The target is a transcobalamin-like C-terminal domain-containing protein from Streptomyces.

Target sequence: MAGVLLLPLALGAAPPVGAEGSTAAVRVAVTGGSYTASVGLVRTGPRTLFGGFYCAADGISPTPLTALVDADEIYGLGGVQARWDTATQDYVVTEIHGDAASGTKKWNAYVNEKKITKGPCHTAIKGGDKVRWTLE

Starting minibinder sequence: NSYFKQILSYLEELQTVPDELVPDYMEMIFRLLTRKAKKEFPNSKKFKELKKFYGNEYEKILEEKDIEKKKKAFDKMVKEFMDELKKI

Predicted structure:
Amino acid sequence: MAGVLLLPLALGAAPPVGAEGSTAAVRVAVTGGSYTASVGLVRTGPRTLFGGFYCAADGISPTPLTALVDADEIYGLGGVQARWDTATQDYVVTEIHGDAASGTKKWNAYVNEKKITKGPCHTAIKGGDKVRWTLE
Amino acid sequence: NSYFKQILSYLEELQTVPDELVPDYMEMIFRLLTRKAKKEFPNSKKFKELKKFYGNEYEKILEEKDIEKKKKAFDKMVKEFMDELKKI
């Protein structure tokens, strides 16, 4: 055997990580605003977002936020806006598809139907994960 | 074109992904190509014509029931689309 790993996730995790972090193929959905979609599959990895801060869990893993931004690039979600929160050292998503967070509703992320407990750039995702962003 | 290299890499991955992921990979690849090409040719009448034509070809490929024939037809269609985009 030529030592080739046959698992797609191994290819997504291993080869792109030279000086960069890992990538993963995940599904993204957006719900709860005027726009609701099972958006689709993205291959996402760590990167600087919004011309601001590097977004990577543990410095190497893709996150719910990198997945959301890549989904916007691929499928056209009408834009993603976020602000940096210095207290948490993470982004807070303020708007997707023109649906802005307000005093009563926030954009929250779920991974495999579990609400994240770390921030959007501090939560690792892996191949096969389902990422959902919800205005609630 | 850095996005052409990315598309070719994803086409290679498509050949080995589990069958149930094939439609998702095809959609990801086609959407990535069309959005990147739209950014490169935002006002091109030729791009609009190519997107419409290959969008129809994509829908026909989705109807193929043989997964290996579907992947082969999609690979060929995407490469033809990229070749046509190079002519703009």

All structures and outcomes here come from computation, not from experiment.

## Variant 1: E13H and E27D

E13H with E27D is a predicted regression from the starting design, our first reference. In the reference, binder Glu13 on helix 1 forms a salt bridge with target Arg43, and binder Glu27 on helix 2 rests against target Tyr75. The variant cannot be placed reliably on the target. Losing the charge pair may matter, but the two edits cannot be separated.

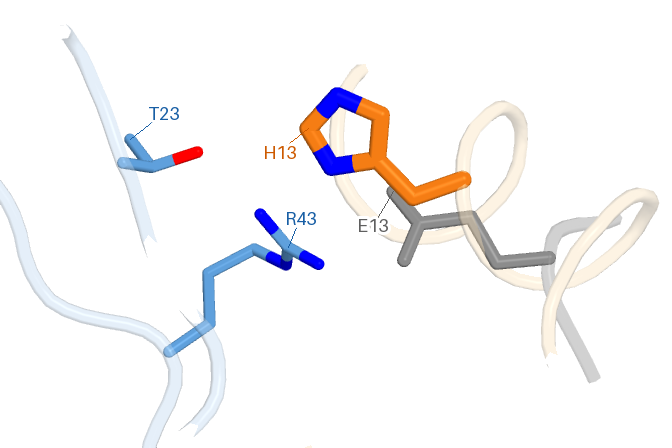
E13H near target Thr23 and Arg43, with the old side chain gray, the new one orange and target residues blue. Here and below, any dashes link polar atoms that lie close in one sampled model; the text counts only contacts that most of the models share.

## Variant 2: R35N

For R35N, the prediction is a large improvement. Binder Arg35 hydrogen-bonds to the backbone of target Glu73 and lies against Ile74 and Tyr75, whereas asparagine only grazes this stretch. Elsewhere, binder Met28 gains contact with target Arg43, and binder Leu32 with target Ile74. The shorter side chain may let helix 2 settle closer. This variant becomes the reference.

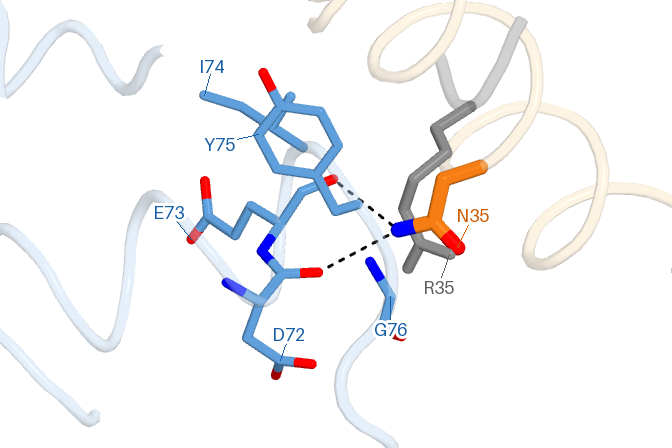
R35N beside target residues Asp72 through Gly76.

## Variant 3: N35F and K36V

With N35F and K36V, the modelled complex seems far more loosely bound. No dependable arrangement emerges. Phenylalanine may crowd the target helix that binder Asn35 only grazes, and valine cannot keep the salt bridge from binder Lys36 to target Glu73. Either edit could be responsible.

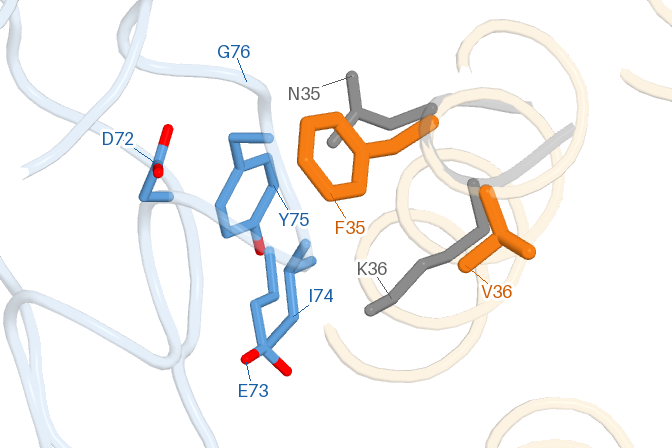
N35F and K36V, laid onto the reference pose, beside target Asp72 through Gly76.

## Variant 4: L32I

L32I is a large predicted regression from the reference. Both isomers touch target Ile74, but their neighbors change. Binder Met28 loses target Arg43 and Ile74, and binder Lys36 loses its salt bridge, although binder Tyr25 gains a hydrogen bond to target Arg43. Branching nearer the backbone may alter how helix 2 sits.

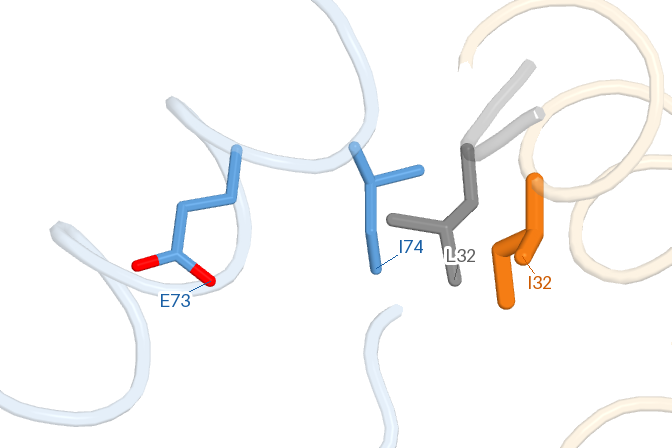
L32I near target Glu73 and Ile74.

## Variant 5: D24V

The computed result for D24V is a large setback. Binder Asp24 pairs with Arg27 on a target strand and touches target Leu41. With valine, the binder's placement becomes uncertain, suggesting that a nonpolar side chain cannot make up for the salt bridge.

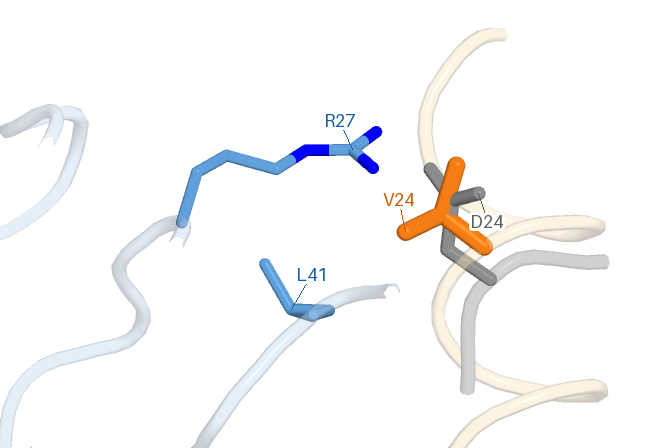
D24V near target Arg27 and Leu41.

## Variant 6: E13D and Y25W

With E13D and Y25W, the complex is predicted to be more tightly bound. Binder Asp13 keeps the salt bridge to target Arg43. Where binder Tyr25 meets only target Leu41, tryptophan also reaches Ala25 and Arg43 on the target's strands. The broader ring is a plausible cause, though neither edit is tested alone. Both enter the reference.

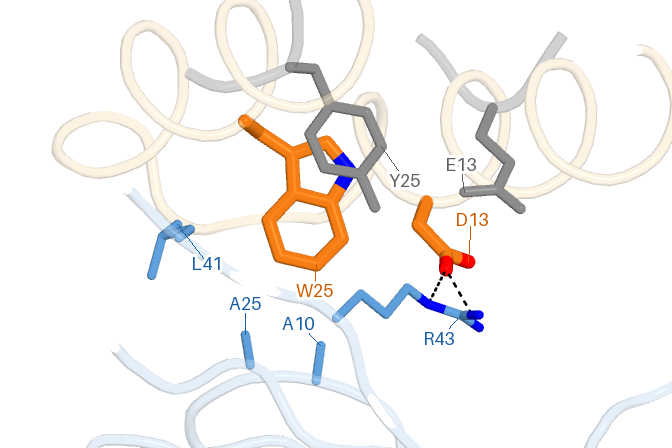
Y25W and E13D near target Ala25, Leu41 and Arg43.

## Variant 7: M28E

M28E is computed to fall far below the reference. Binder Met28 lies at the center of the interface, against target Leu41, Val42, Arg43 and Ile74. Glutamate yields no reliable binding geometry, probably because burying a charge in this largely nonpolar patch is costly, even beside an arginine.

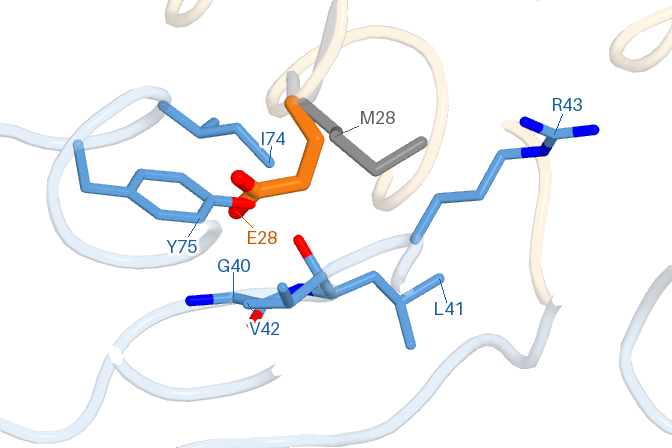
M28E, laid onto the reference pose, near target Leu41, Val42, Arg43 and Ile74.

## Variant 8: R31V and K36Y

R31V and K36Y amount to a large predicted setback. Binder Val31 still touches target Tyr75 but lacks the arginine's hydrogen bond to that residue's backbone. Binder Tyr36 gives up the salt bridge to target Glu73 and finds no lasting partner. Binder Met28 also loses target Arg43, so the disturbance extends beyond the edited sites.

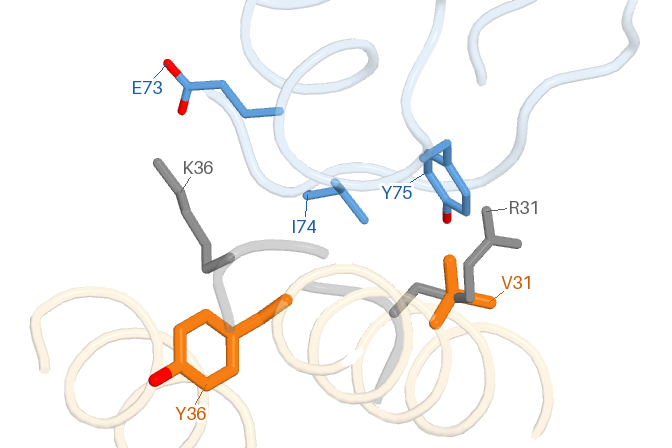
R31V and K36Y near target Glu73, Ile74 and Tyr75.

## Variant 9: L21H and W25F

With L21H and W25F, modelled binding seems much looser. Binder Leu21 skims target Arg27 and Leu41, while histidine makes no persistent contact. Binder Phe25 keeps target Leu41 but loses Ala25 and Arg43. This fits a benefit from the larger ring, although His21 may share the blame.

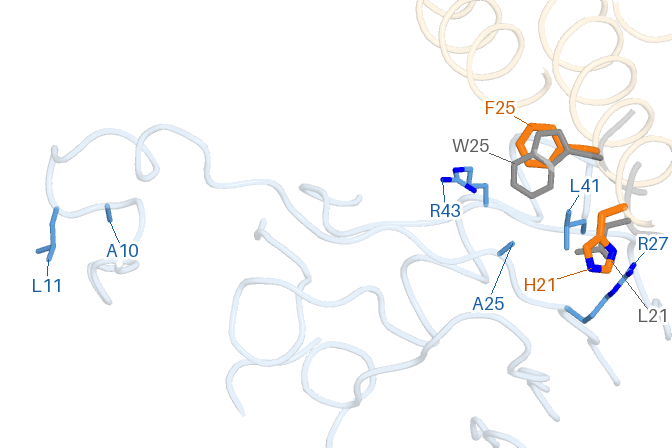
W25F and L21H near target Ala25, Arg27, Leu41 and Arg43.

## Variant 10: K36Y

K36Y alone is a predicted regression from the reference. The salt bridge to target Glu73 again disappears with nothing in its place. The loss is smaller than in variant 8, which implies that R31V adds harm there.

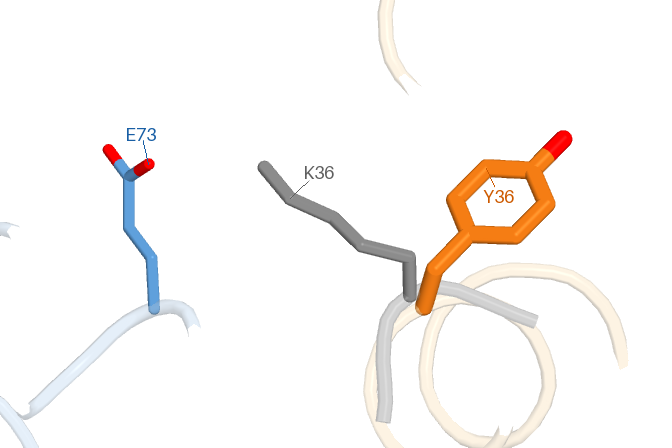
K36Y near target Glu73.

## Variant 11: R31S and L32Y

For R31S with L32Y, the prediction is an improvement. Binder Ser31 stays against target Tyr75, without the arginine's hydrogen bond. Binder Tyr32 touches target Glu73 as well as Ile74, and its backbone hydrogen-bonds to that of Ile74. On helix 1, binder Ser9 gains a hydrogen bond to target Arg43. A small residue beside a large one may fit the target helix better, though the credit cannot be divided. Both edits are carried forward.

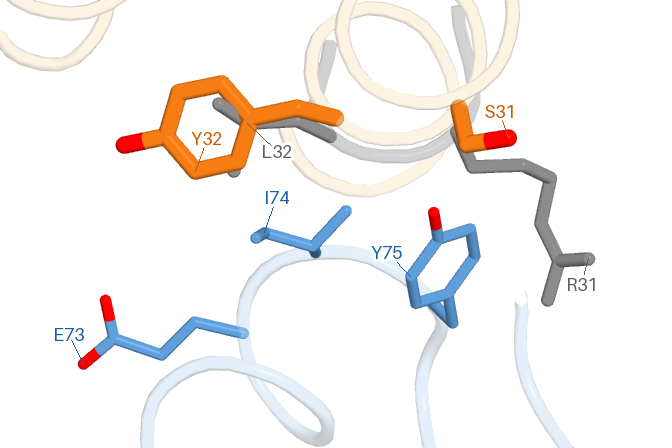
L32Y and R31S near target Glu73, Ile74 and Tyr75.

## Variant 12: T16S and K36E

With T16S and K36E, the complex is expected to be more loosely bound. Binder position 16 has no stable target contact either way, and position 36 remains at the fringe of target Glu73. The contacts do not explain the loss, though repulsion between the glutamates is plausible.

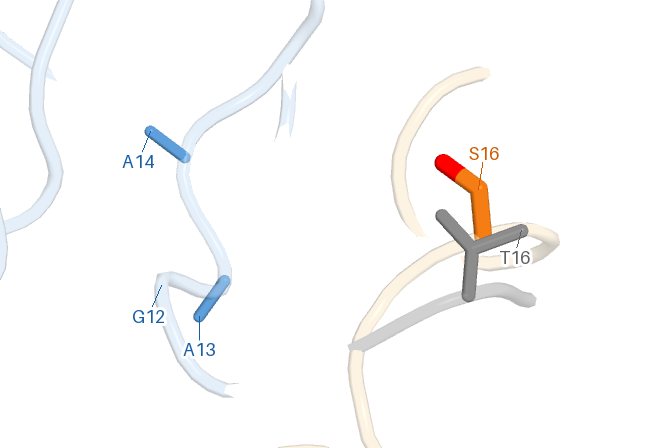
T16S with target Gly12, Ala13 and Ala14.

## Variant 13: M28Q and Y32F

M28Q with Y32F gives a large computed regression from the reference. The binder has no trustworthy placement. Glutamine brings a polar amide to the central patch around target Leu41 and Val42, while phenylalanine removes the hydroxyl from the ring beside target Glu73. Either change could contribute.

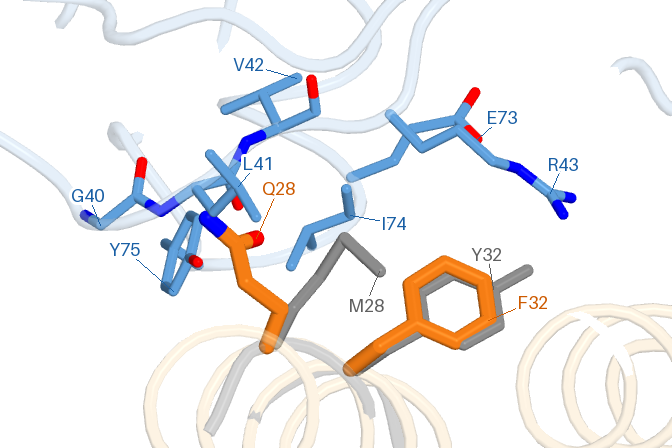
M28Q and Y32F, laid onto the reference pose, near target Leu41, Val42, Glu73 and Ile74.

## Variant 14: M28L

The predicted outcome of M28L is a large setback. Leucine is nonpolar like methionine, yet it too leaves the complex poorly defined. Hydrophobicity therefore seems insufficient: reaching between target Leu41, Val42, Arg43 and Ile74 may require methionine's flexible, unbranched chain.

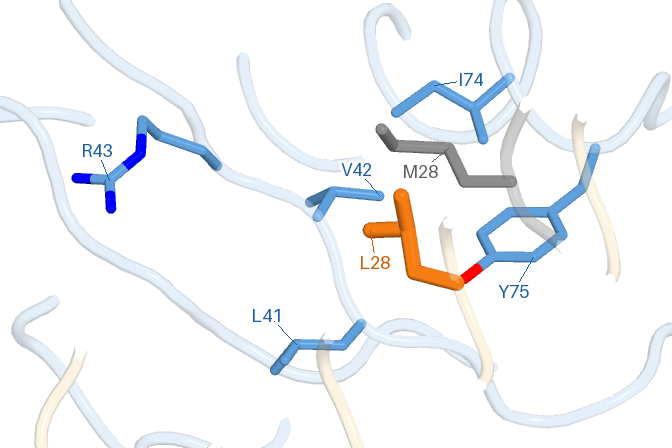
M28L near target Leu41, Val42, Arg43 and Ile74.

## Variant 15: K36Q

With K36Q, the modelled complex seems more tightly bound. By this stage binder Lys36 only brushes target Glu73, so there is no salt bridge to lose. Glutamine hydrogen-bonds to that residue's backbone, and binder Asn35 gains contact with target Ile74. A neutral amide apparently suits the end of this target helix. The edit joins the reference.

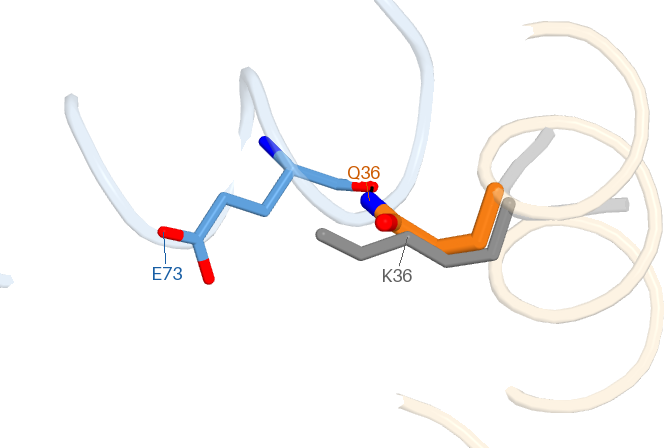
K36Q near target Glu73.

## Variant 16: Y10F

Y10F brings essentially no predicted change from the reference. Both rings lie against target Arg43, suggesting that the hydroxyl adds little at this helix 1 position. The reference keeps Tyr10.

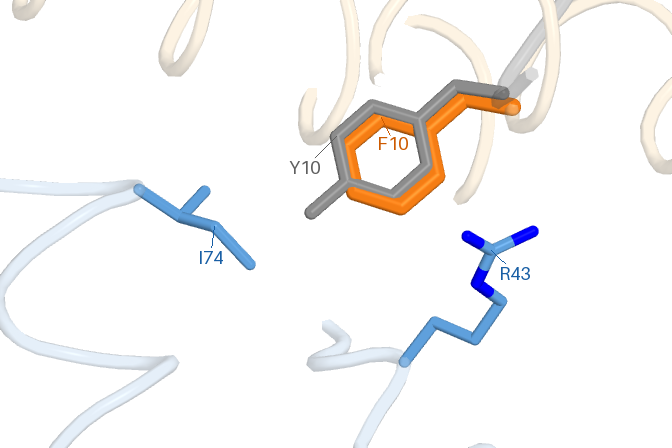
Y10F near target Arg43 and Ile74.

## Variant 17: M28E and Q36E

For M28E with Q36E, the computed result is a large setback. No convincing complex emerges. M28E was already very damaging alone in an earlier reference and may suffice here. Binder Glu36 also lacks the amide that donates a hydrogen bond to target Glu73.

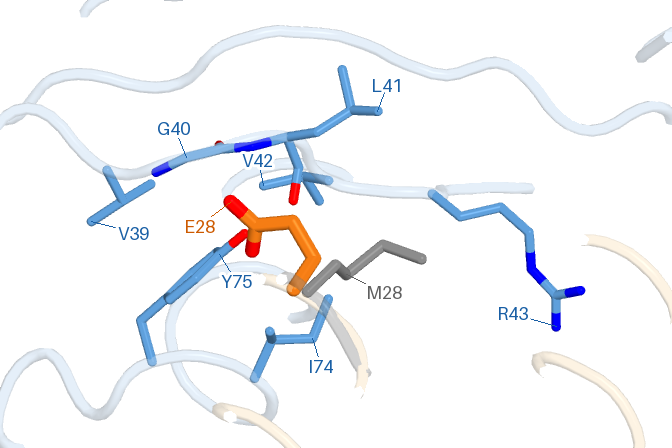
M28E, laid onto the reference pose, near target Leu41, Val42, Arg43 and Ile74.

## The final design

The best design is variant 15, which carries E13D, Y25W, R31S, L32Y, R35N and K36Q. It is predicted to be far better than the start, and its interface is modelled with confidence.

Final sequence: NSYFKQILSYLEDLQTVPDELVPDWMEMIFSYLTNQAKKEFPNSKKFKELKKFYGNEYEKILEEKDIEKKKKAFDKMVKEFMDELKKI

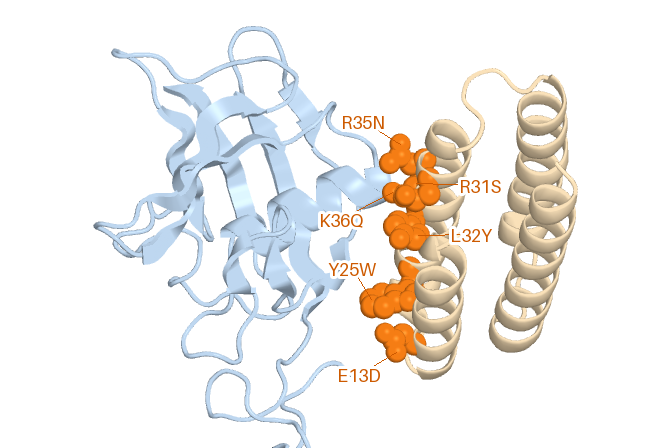
The final complex, with the target pale blue, the binder pale orange and side chains that differ from the start as orange spheres.

## What the target wants

The predictions favor a binder helix that spans the target's Leu41 to Arg43 segment and its Asp72 to Tyr75 helix. At the center they favor methionine at binder position 28, with an acidic residue at 24 facing target Arg27 and a broad aromatic ring at 25 covering target Ala25, Leu41 and Arg43.

Against the target helix, the favored binder combination is a small serine at 31 with tyrosine at 32, followed by neutral amides at 35 and 36 that hydrogen-bond to the backbone of target Asp72 and Glu73. Binder helix 1 surrounds target Arg43 with hydrogen bonds from Gln6 and Ser9, either tyrosine or phenylalanine at 10, and an acidic residue at 13.

On the evidence of single edits, the predictions disfavor glutamate or leucine at binder position 28, valine at 24, isoleucine at 32, arginine at 35 and tyrosine at 36. Glutamine at 28, valine at 31, phenylalanine at 25 or 35, and glutamate at 36 also look unfavorable, but each is tested only alongside another edit.